Interviewer: The target is a calcium-binding protein from Streptomyces: MRKRTTFAMLAATTALGGLAAPAAQAAKMDGSGDTTITNVTVDGAGKIAVGTTGAKTFKVAVVAKDDSGIKRAELYLDGPSYGYLQPDAKVTCVASATDATTSTCTGTFTIDPEIDFADNTPAGTWYVNAWVDGKDGDYFTSDQAGSFTVQRLSKLTVDASPEPVKKGKPLTVTGALTRANWETGAYSGYTNQPAQLQFRKRDSDTYTTLKTVNTGSRGALNTTVTATEDGWYRWTFAGTSTTPPATAGGGFIDVQ

The starting design is a 64-residue minibinder: QKIEEIIEEMEEALEMIEKIAKKAEEEAGSSGGNYESARYAFEMMVDMRLFVKLLARLIKQLKK

Structure prediction before any mutation:
């Protein structure tokens, strides 16, 4: 009976099709005895920004506890759509030197956007799917043991002109906000996003916000300001759930 | 042309398989502490996730 999981899945899927709209997904957890996961950490403070080329390698660490100690753990990463990662090598558990009931189990994972991503749908919230065995034969499993974010790496540019400029005359600050497009393998413009134009005086470390400008077609930024004194102009972008923040380098203006 | 129709059908199948996998994950969530039942469900879902990803990679290669 339990070996007919395919029929149970299909039957359960059909039954769910007749239910009301699903609520927010809760973690699926199971276990026996006292086996638990007490902490999950992901590199990059849980934000993994991925460009169009080049592999991104990162670690996921799970702290697990059982009165008998931890025998092993398995970690898999599940994202939106087809987003999925296996570890690069078998997950290893190392017992705490001061507490034999507690182990840290670490997996190393690699995203290659040219191999792992067919389009941009895997951007967003990812979950750590974990299985932990205690030495006593007890277990704990959760399909959402931890969460993190995979984001489309962003780029932001700035240019300010003319230089030099007479005091009281207008100057133009331009730029572009782009982000990785995993479908095309290129950076594409991120439109309709607010970016802050900031200025610092030559003799100051402090930027102040002059205005907010929304990106246009191809992620373009364009605005004018009145020249008052020497200083540095930059754009900042606060980020979104699928795109990290960015700051363009400074554009210096010599005011005469 | 015929390859384009095949790609479209595979993309639709990928979406359907992904939905089935998500619903199966929801249904198989608790075994009541039975190790073998929970283990079987875990391994099945890992295998299904891998299969869905491999299908997505194949679709990308066929579009080239």
């Amino acid at each position: 009976m339990r070996k007919r999981t395919t029929f149970a899945m299909l039957a359960a899927t059909t039954a769910l099709g007749g239910l009301a709209a699903p609520a927010a997904q809760a973690a699926k957890m199971d276990g026996s005895g006292d086996t638990t996961i007490t902490n999950v950490t992901v590199d990059g403070a849980g934000k993994i920004a991925v460009g169009t080329t080049g592999a991104k390698t990162f670690k996921v660490a799970v702290v697990a506890k059982d009165d008998s100690g931890i025998k092993r753990a398995e970690l898999y990463l599940d994202g939106p759509s087809y987003g999925y990662l296996q570890p690069d090598a078998k997950v290893t558990c190392v017992a705490s030197a001061t507490d034999a009931t507690t182990s840290t189990c670490t997996g190393t994972f690699t995203i290659d956007p040219e191999i792992d991503f067919a389009d941009n749908t895997p951007a967003g919230t990812w979950y750590v799917n974990a299985w932990v065995d205690g030495k006593d034969g007890d277990y704990f499993t959760s399909d959402q043991a931890g969460s993190f974010t995979v984001q489309r790496l962003s780029k932001l540019t700035v240019d300010a002109s003319p230089e030099p400029v007479k005091k009281g005359k207008p100057l133009t600050v331009t730029g572009a906000l782009t982000r990785a497009n995993w479908e095309t393998g290129a950076y594409s413009g991120y439109t309709n996003q607010p970016a802050q134009l900031q200025f610092r005086k030559r003799d100051s470390d402090t930027y102040t916000t002059l205005k907010t400008v929304n990106t246009g077609s191809r992620g373009a930024l364009n605005t004018t300001v009145t020249a008052t004194e020497d200083g540095w102009y930059r754009w900042t972008f606060a980020g979104t759930s699928t795109t990290p923040p960015a700051t363009a380098g400074g554009g210096f203006i010599d005011v005469q | 042309q015929k390859i384009e129709e095949i790609i479209e059908e595979m993309e639709e199948a990928l979406e359907m398989i992904e939905k089935i996998a998500k619903k199966a994950e929801e249904e198989a969530g608790s075994s009541g502490g039975n190790y073998e039942s929970a283990r079987y469900a875990f391994e099945m879902m890992v295998d299904m996730r891998l299969f869905v990803k491999l299908l997505a990679r194949l679709i990308k290669q066929l579009k080239k």

Where do they meet?

Designer: The binder's second helix lies across target strands bearing Tyr76, Tyr84, Trp131 and Tyr139, near a loop carrying Tyr82. Acidic residues such as Asp30, Asp78 and Asp116 dot the site. Every structure and binding outcome here is a prediction from a modelled interface, not a measurement.

Interviewer: Take A38S. The binder's Ala38, in the second helix, rests against the target's Trp131 and Tyr139.

Designer: Predicted binding is about the same. Serine keeps Trp131 and trades Tyr139 for a hydrogen bond to the target's Asp30, perhaps an even exchange. The starting design remains the baseline.

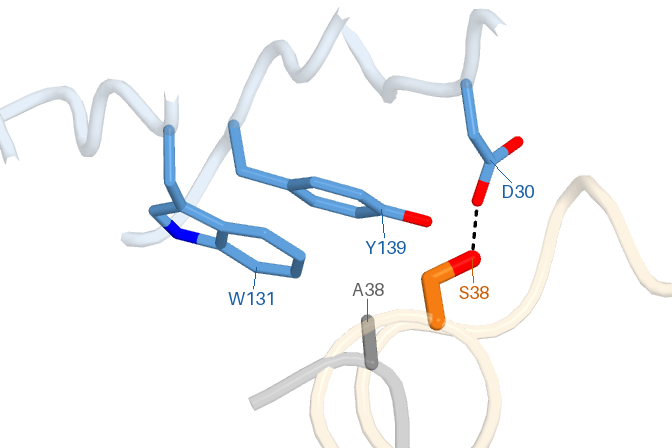
A38S beside the target's Asp30, Trp131 and Tyr139, with the old side chain gray, the new one orange and target residues blue. Dashes in these pictures mark polar contacts in a single prediction; the text counts only contacts that most of the models share.

Interviewer: What about G32A? Gly32, in the binder's connecting loop, just grazes the target's Asp30.

Designer: No real change in affinity is expected. Alanine also only grazes Asp30, so its methyl group seems to add little. We keep glycine.

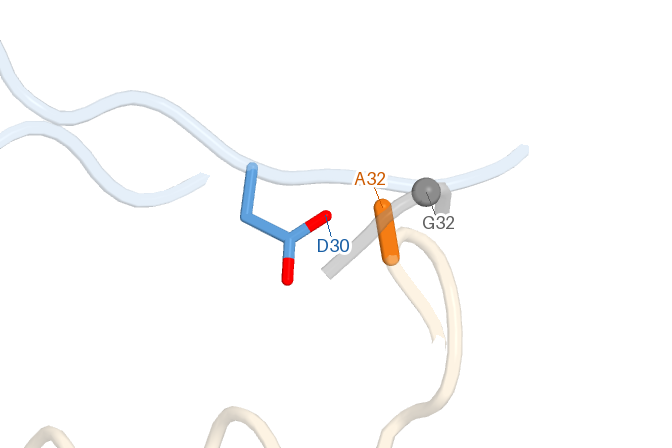
G32A with the target's Asp30.

Interviewer: V52A shortens a second-helix residue lying against the target's Tyr82.

Designer: That is a large predicted gain, and it becomes the baseline. Alanine still touches Tyr82, but the binder shifts. Its Glu18 now hydrogen-bonds to that tyrosine, its Arg57 bonds to the backbone of the target's Ile115, and its Lys60 forms a salt bridge with Asp119. The smaller side chain probably lets Tyr82 settle against both helices.

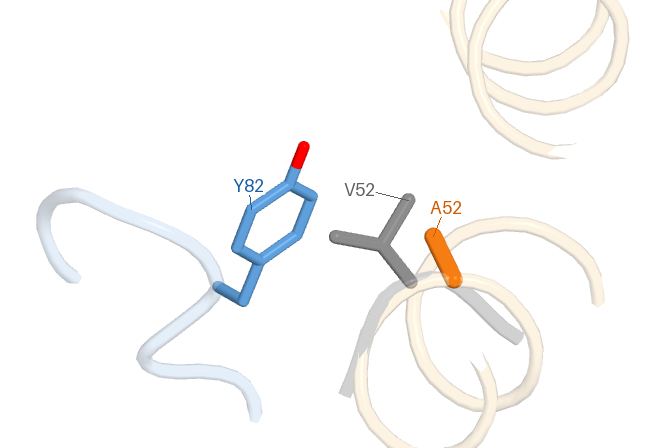
V52A with the target's Tyr82.

Interviewer: And L50K? The binder's Leu50, on the same helix, contacts the target's Tyr84, Leu85 and Gln86.

Designer: The model sees little difference. Lysine's long stem stays against Tyr84 while its tip hydrogen-bonds to Gln86, which may offset the lost Leu85 contact. The baseline stands.

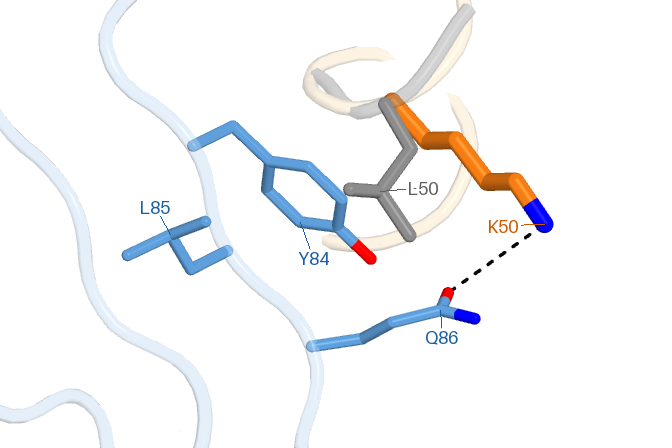
L50K with the target's Tyr84, Leu85 and Gln86.

Interviewer: Consider E26Q, A38H and K53V together. In the binder, first-helix Glu26 has no steady partner, and Ala38 meets Trp131 and Tyr139. Lys53 touches the target's Tyr82 and Tyr84 and pairs with Asp116.

Designer: This variant is predicted to bind worse, so we leave it. Gln26 stays free, and His38 hydrogen-bonds to Asp30 and Tyr139, but the binder's loop loses its backbone bonds to those same residues. Val53 keeps both tyrosines and loses Asp116. Crowding at 38 or shortening at 53 could be responsible.

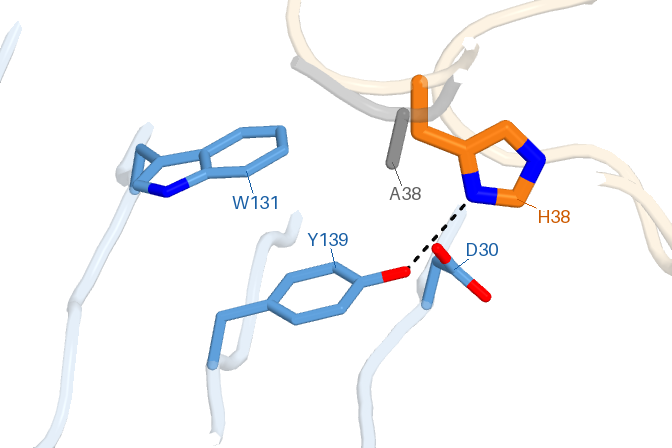
A38H with the target's Asp30, Trp131 and Tyr139.

Interviewer: Suppose we combine E26K, L50K and K53Y, replacing the uninvolved Glu26, the leucine beside Tyr84 and the lysine paired with Asp116.

Designer: That is expected to enhance affinity, and all three mutations enter the baseline. Lys26 has no steady contact, and Lys50 again bonds to Gln86. Tyr53 lies against the target's Tyr82 and Tyr84 and hydrogen-bonds to the Asp116 backbone. The binder's Arg57 takes over the Asp116 salt bridge, and its Arg49 gains one with Asp143. An aromatic ring plausibly suits those tyrosines, but although L50K alone is neutral, no single mutation can claim the credit.

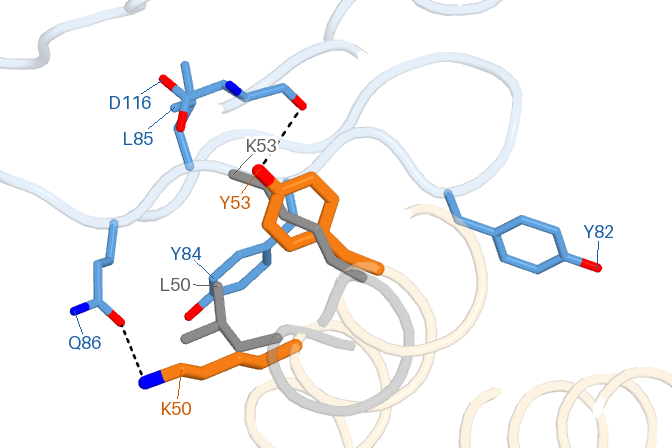
K53Y and L50K with the target's Tyr82, Tyr84, Leu85, Gln86 and Asp116.

Interviewer: How about G33Y, F42M and R49H? The binder's loop residue Gly33 bonds through its backbone to Asp30. On the second helix, Phe42 contacts the target's Tyr76 and Trp131, and Arg49 pairs with Asp78 and Asp143.

Designer: A large predicted loss, so none is kept. Tyr33 finds no steady partner, Met42 retains both aromatic neighbours, and His49 touches Tyr84 without either salt bridge. Histidine is shorter and mostly uncharged, a likely handicap among aspartates, though the other mutations may contribute.

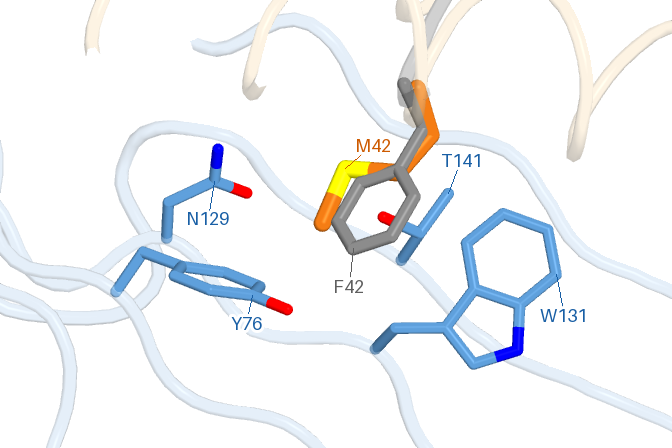
F42M with the target's Tyr76, Asn129, Trp131 and Thr141, the old binder laid onto the new pose.

Interviewer: L14K changes a first-helix leucine that touches the target's Tyr82.

Designer: It is expected to hurt, and leucine stays. Lysine still reaches the ring, but the binder's Glu18 switches its hydrogen bond from Tyr82 to the target's Ser81, and Arg49 loses Asp143. A nonpolar neighbour probably holds Tyr82 better than a charged one.

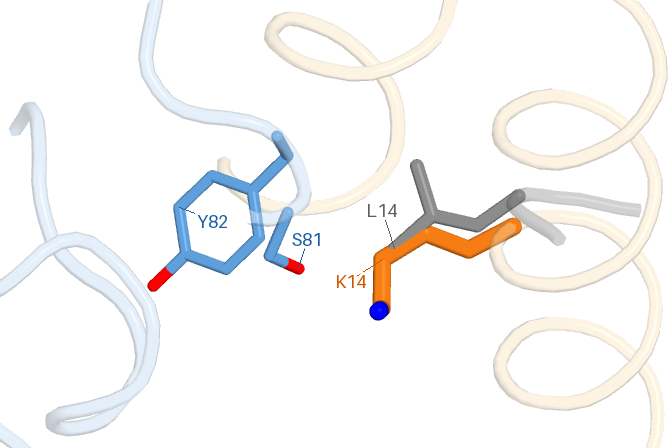
L14K with the target's Ser81 and Tyr82, the old binder laid onto the new pose.

Interviewer: Take G29K, A52V and Q61V. The binder's Gly29, ending the first helix, brushes Met29 and Asp30 of the target. Ala52 meets Tyr82, and second-helix Gln61 brushes Ala118.

Designer: This variant is far less likely to bind, by the model, and is dropped. Lys29 and Val61 have no steady contacts. Val52 touches Tyr82, but the binder's Leu14 and Glu18 both lose it. That fits the earlier comparison of valine and alanine, without clearing the other two mutations.

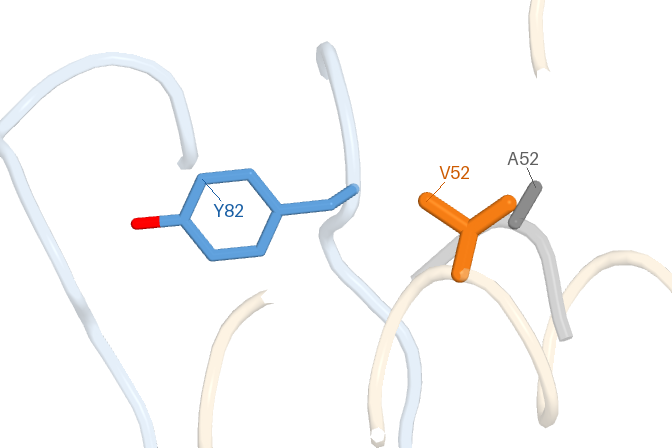
A52V with the target's Tyr82.

Interviewer: What does A52L do by itself, at that same spot against Tyr82?

Designer: It is expected to reduce affinity sharply, so alanine stays. Leucine is larger yet scarcely contacts Tyr82, and Leu14 and Glu18 again lose the ring. Bulk here seems to keep Tyr82 away from the first helix.

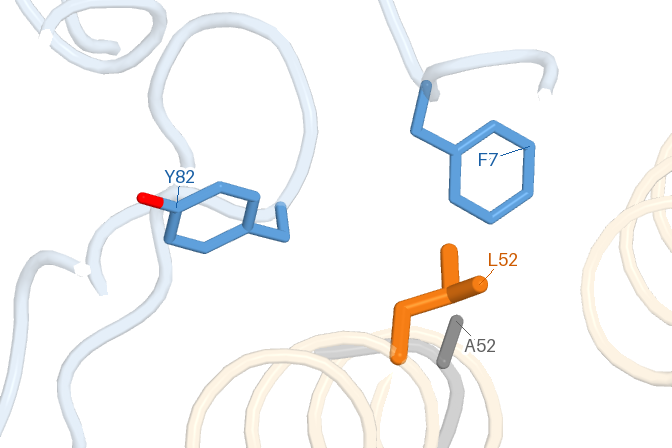
A52L with the target's Phe7 and Tyr82.

Interviewer: Now L14W, N34W and Y35M. The binder's Leu14 touches Tyr82, and its loop residue Asn34 makes a backbone bond to Tyr139. Tyr35, opening the second helix, contacts the target's Trp131, Asp133 and Tyr139, hydrogen-bonding to the aspartate.

Designer: The combination is predicted to bind much worse and is set aside. Trp14 has no steady contact, Trp34 meets the target's Arg4 instead, and Met35, lacking a ring and hydroxyl, keeps only Tyr139. Separate parts of the interface are disturbed, so the blame is hard to assign.

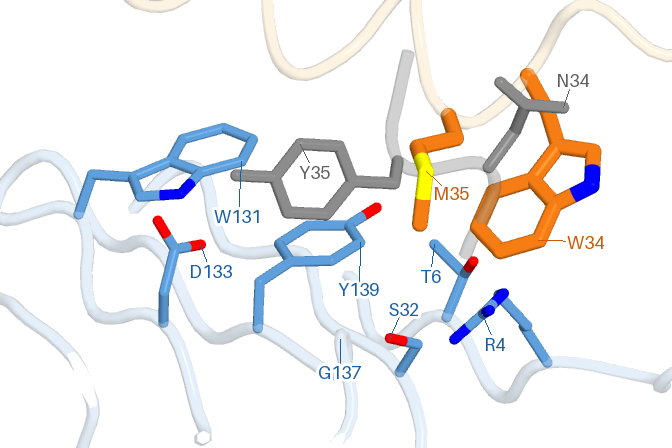
Y35M and N34W with the target's Arg4, Thr6, Ser32, Trp131, Asp133, Gly137 and Tyr139.

Interviewer: And R57Y? The binder's Arg57, late in the second helix, bonds to the target's Ile115 backbone and pairs with Asp116.

Designer: The predicted loss is large, and we keep arginine. Tyrosine rests on Ile115 but makes neither polar link, and the shifted binder also loses Glu18's hold on Tyr82. A long, positive side chain probably anchors this end.

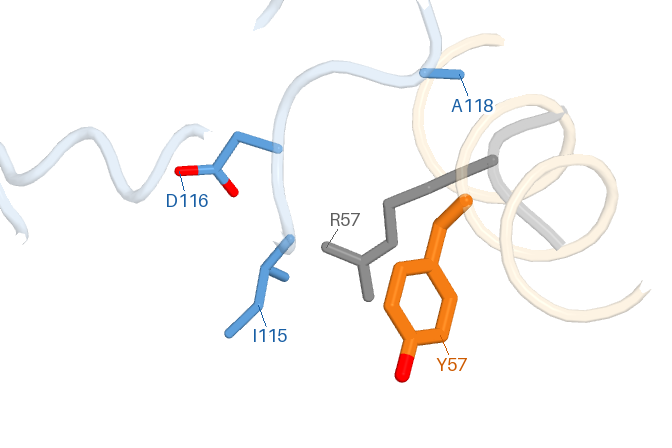
R57Y with the target's Ile115, Asp116 and Ala118.

Interviewer: Consider V46I, Y53W and R57L, all on the second helix. Val46 touches the target's Tyr76, Tyr53 meets Tyr82, Tyr84 and the Asp116 backbone, and Arg57 holds Ile115 and Asp116.

Designer: These are expected to hurt badly, so the baseline holds. Ile46 and Trp53 preserve their predecessors' contacts. Leu57 touches the target's Asp116 and Phe117 but cannot form a salt bridge, and the first helix loses Tyr82. The missing charge is a suspect, as is the added bulk at 46 and 53.

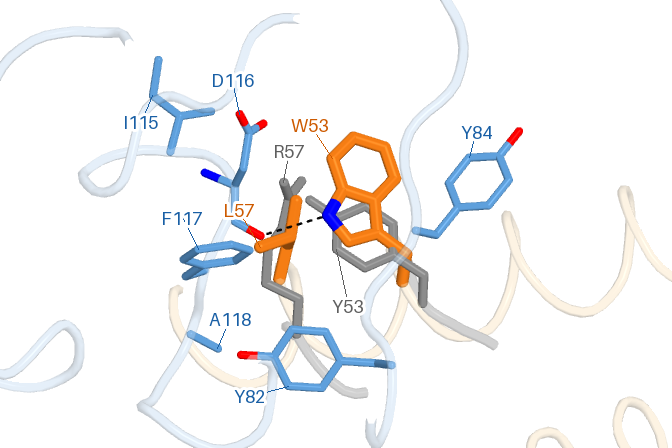
Y53W and R57L with the target's Tyr82, Tyr84, Ile115, Asp116, Phe117 and Ala118.

Interviewer: What of K50R, R57H and K64I? The binder's Lys50 contacts Tyr84 and Gln86, Arg57 holds Ile115 and Asp116, and terminal Lys64 bonds to the backbone of the target's Glu183.

Designer: Binding is predicted to be far worse, and none carries forward. Arg50 keeps the lysine's contacts, while Ile64 has no steady partner. His57 retains the Ile115 bond but loses Asp116. That again suggests the salt bridge matters, though this variant doesn't isolate it.

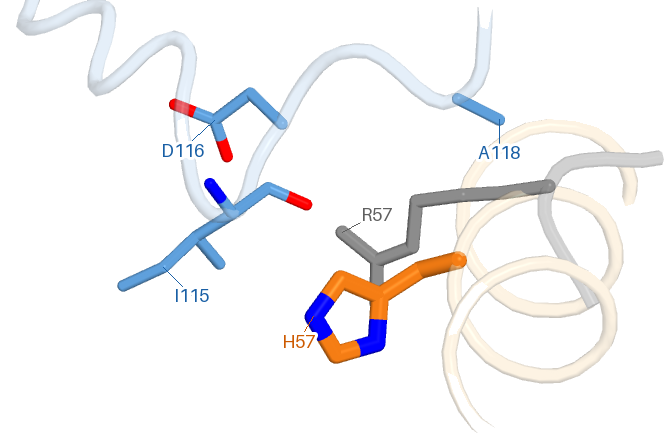
R57H with the target's Ile115, Asp116 and Ala118.

Interviewer: And S31G? Ser31, in the binder's loop, lightly touches the target's Asp30.

Designer: Expected affinity is essentially unchanged. Glycine makes a backbone hydrogen bond to Asp30, but the contacts don't explain why that brings no gain. Serine stays.

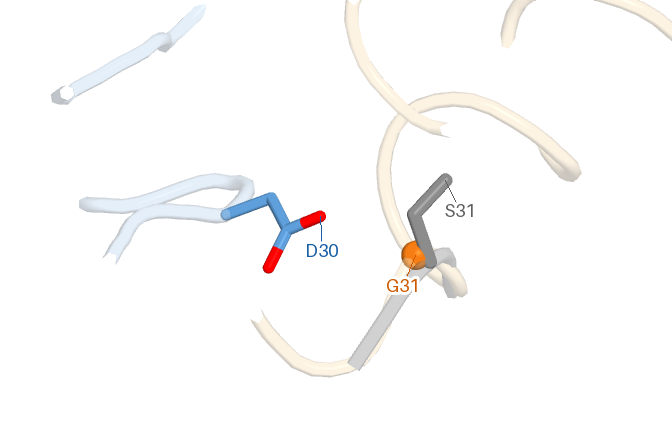
S31G with the target's Asp30.

Interviewer: Which design comes out best?

Designer: The one carrying E26K, L50K, V52A and K53Y. It is predicted to bind far better than the start, with a confidently modelled interface. Its sequence is: QKIEEIIEEMEEALEMIEKIAKKAEKEAGSSGGNYESARYAFEMMVDMRKFAYLLARLIKQLKK

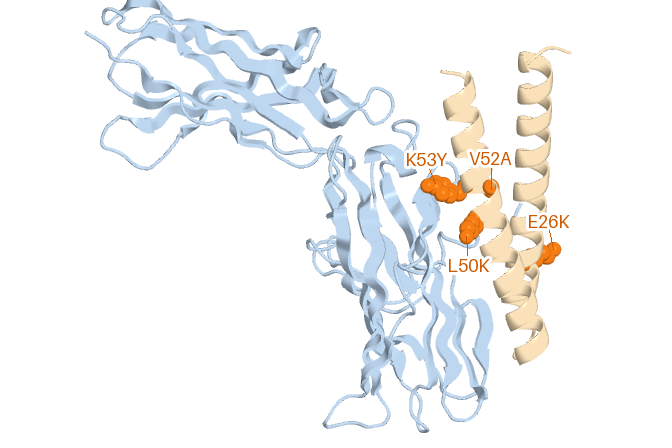
The final complex, with the target pale blue, the binder pale orange and side chains that differ from the start as orange spheres.

Interviewer: So what does this target want from a binder?

Designer: The predictions favor a close fit around the target's Tyr82: a small alanine at binder position 52, nonpolar leucine at 14 and a hydrogen-bonding glutamate at 18. They also favor arginine at 57, facing Asp116.

With less isolated evidence, they favor arginine at 49 for Asp78 and Asp143, tyrosine at 53 against Tyr82 and Tyr84, and aromatic rings at 35 and 42 against Trp131 and its neighbours. Modest mutations at 31, 32, 38 and 50 make little predicted difference.

Avoid bulk at 52, a positive charge at 14, and giving up the salt bridges at 49 and 57. Contact alone is a poor guide here, since several replacements still touch their old neighbours while predicted binding falls.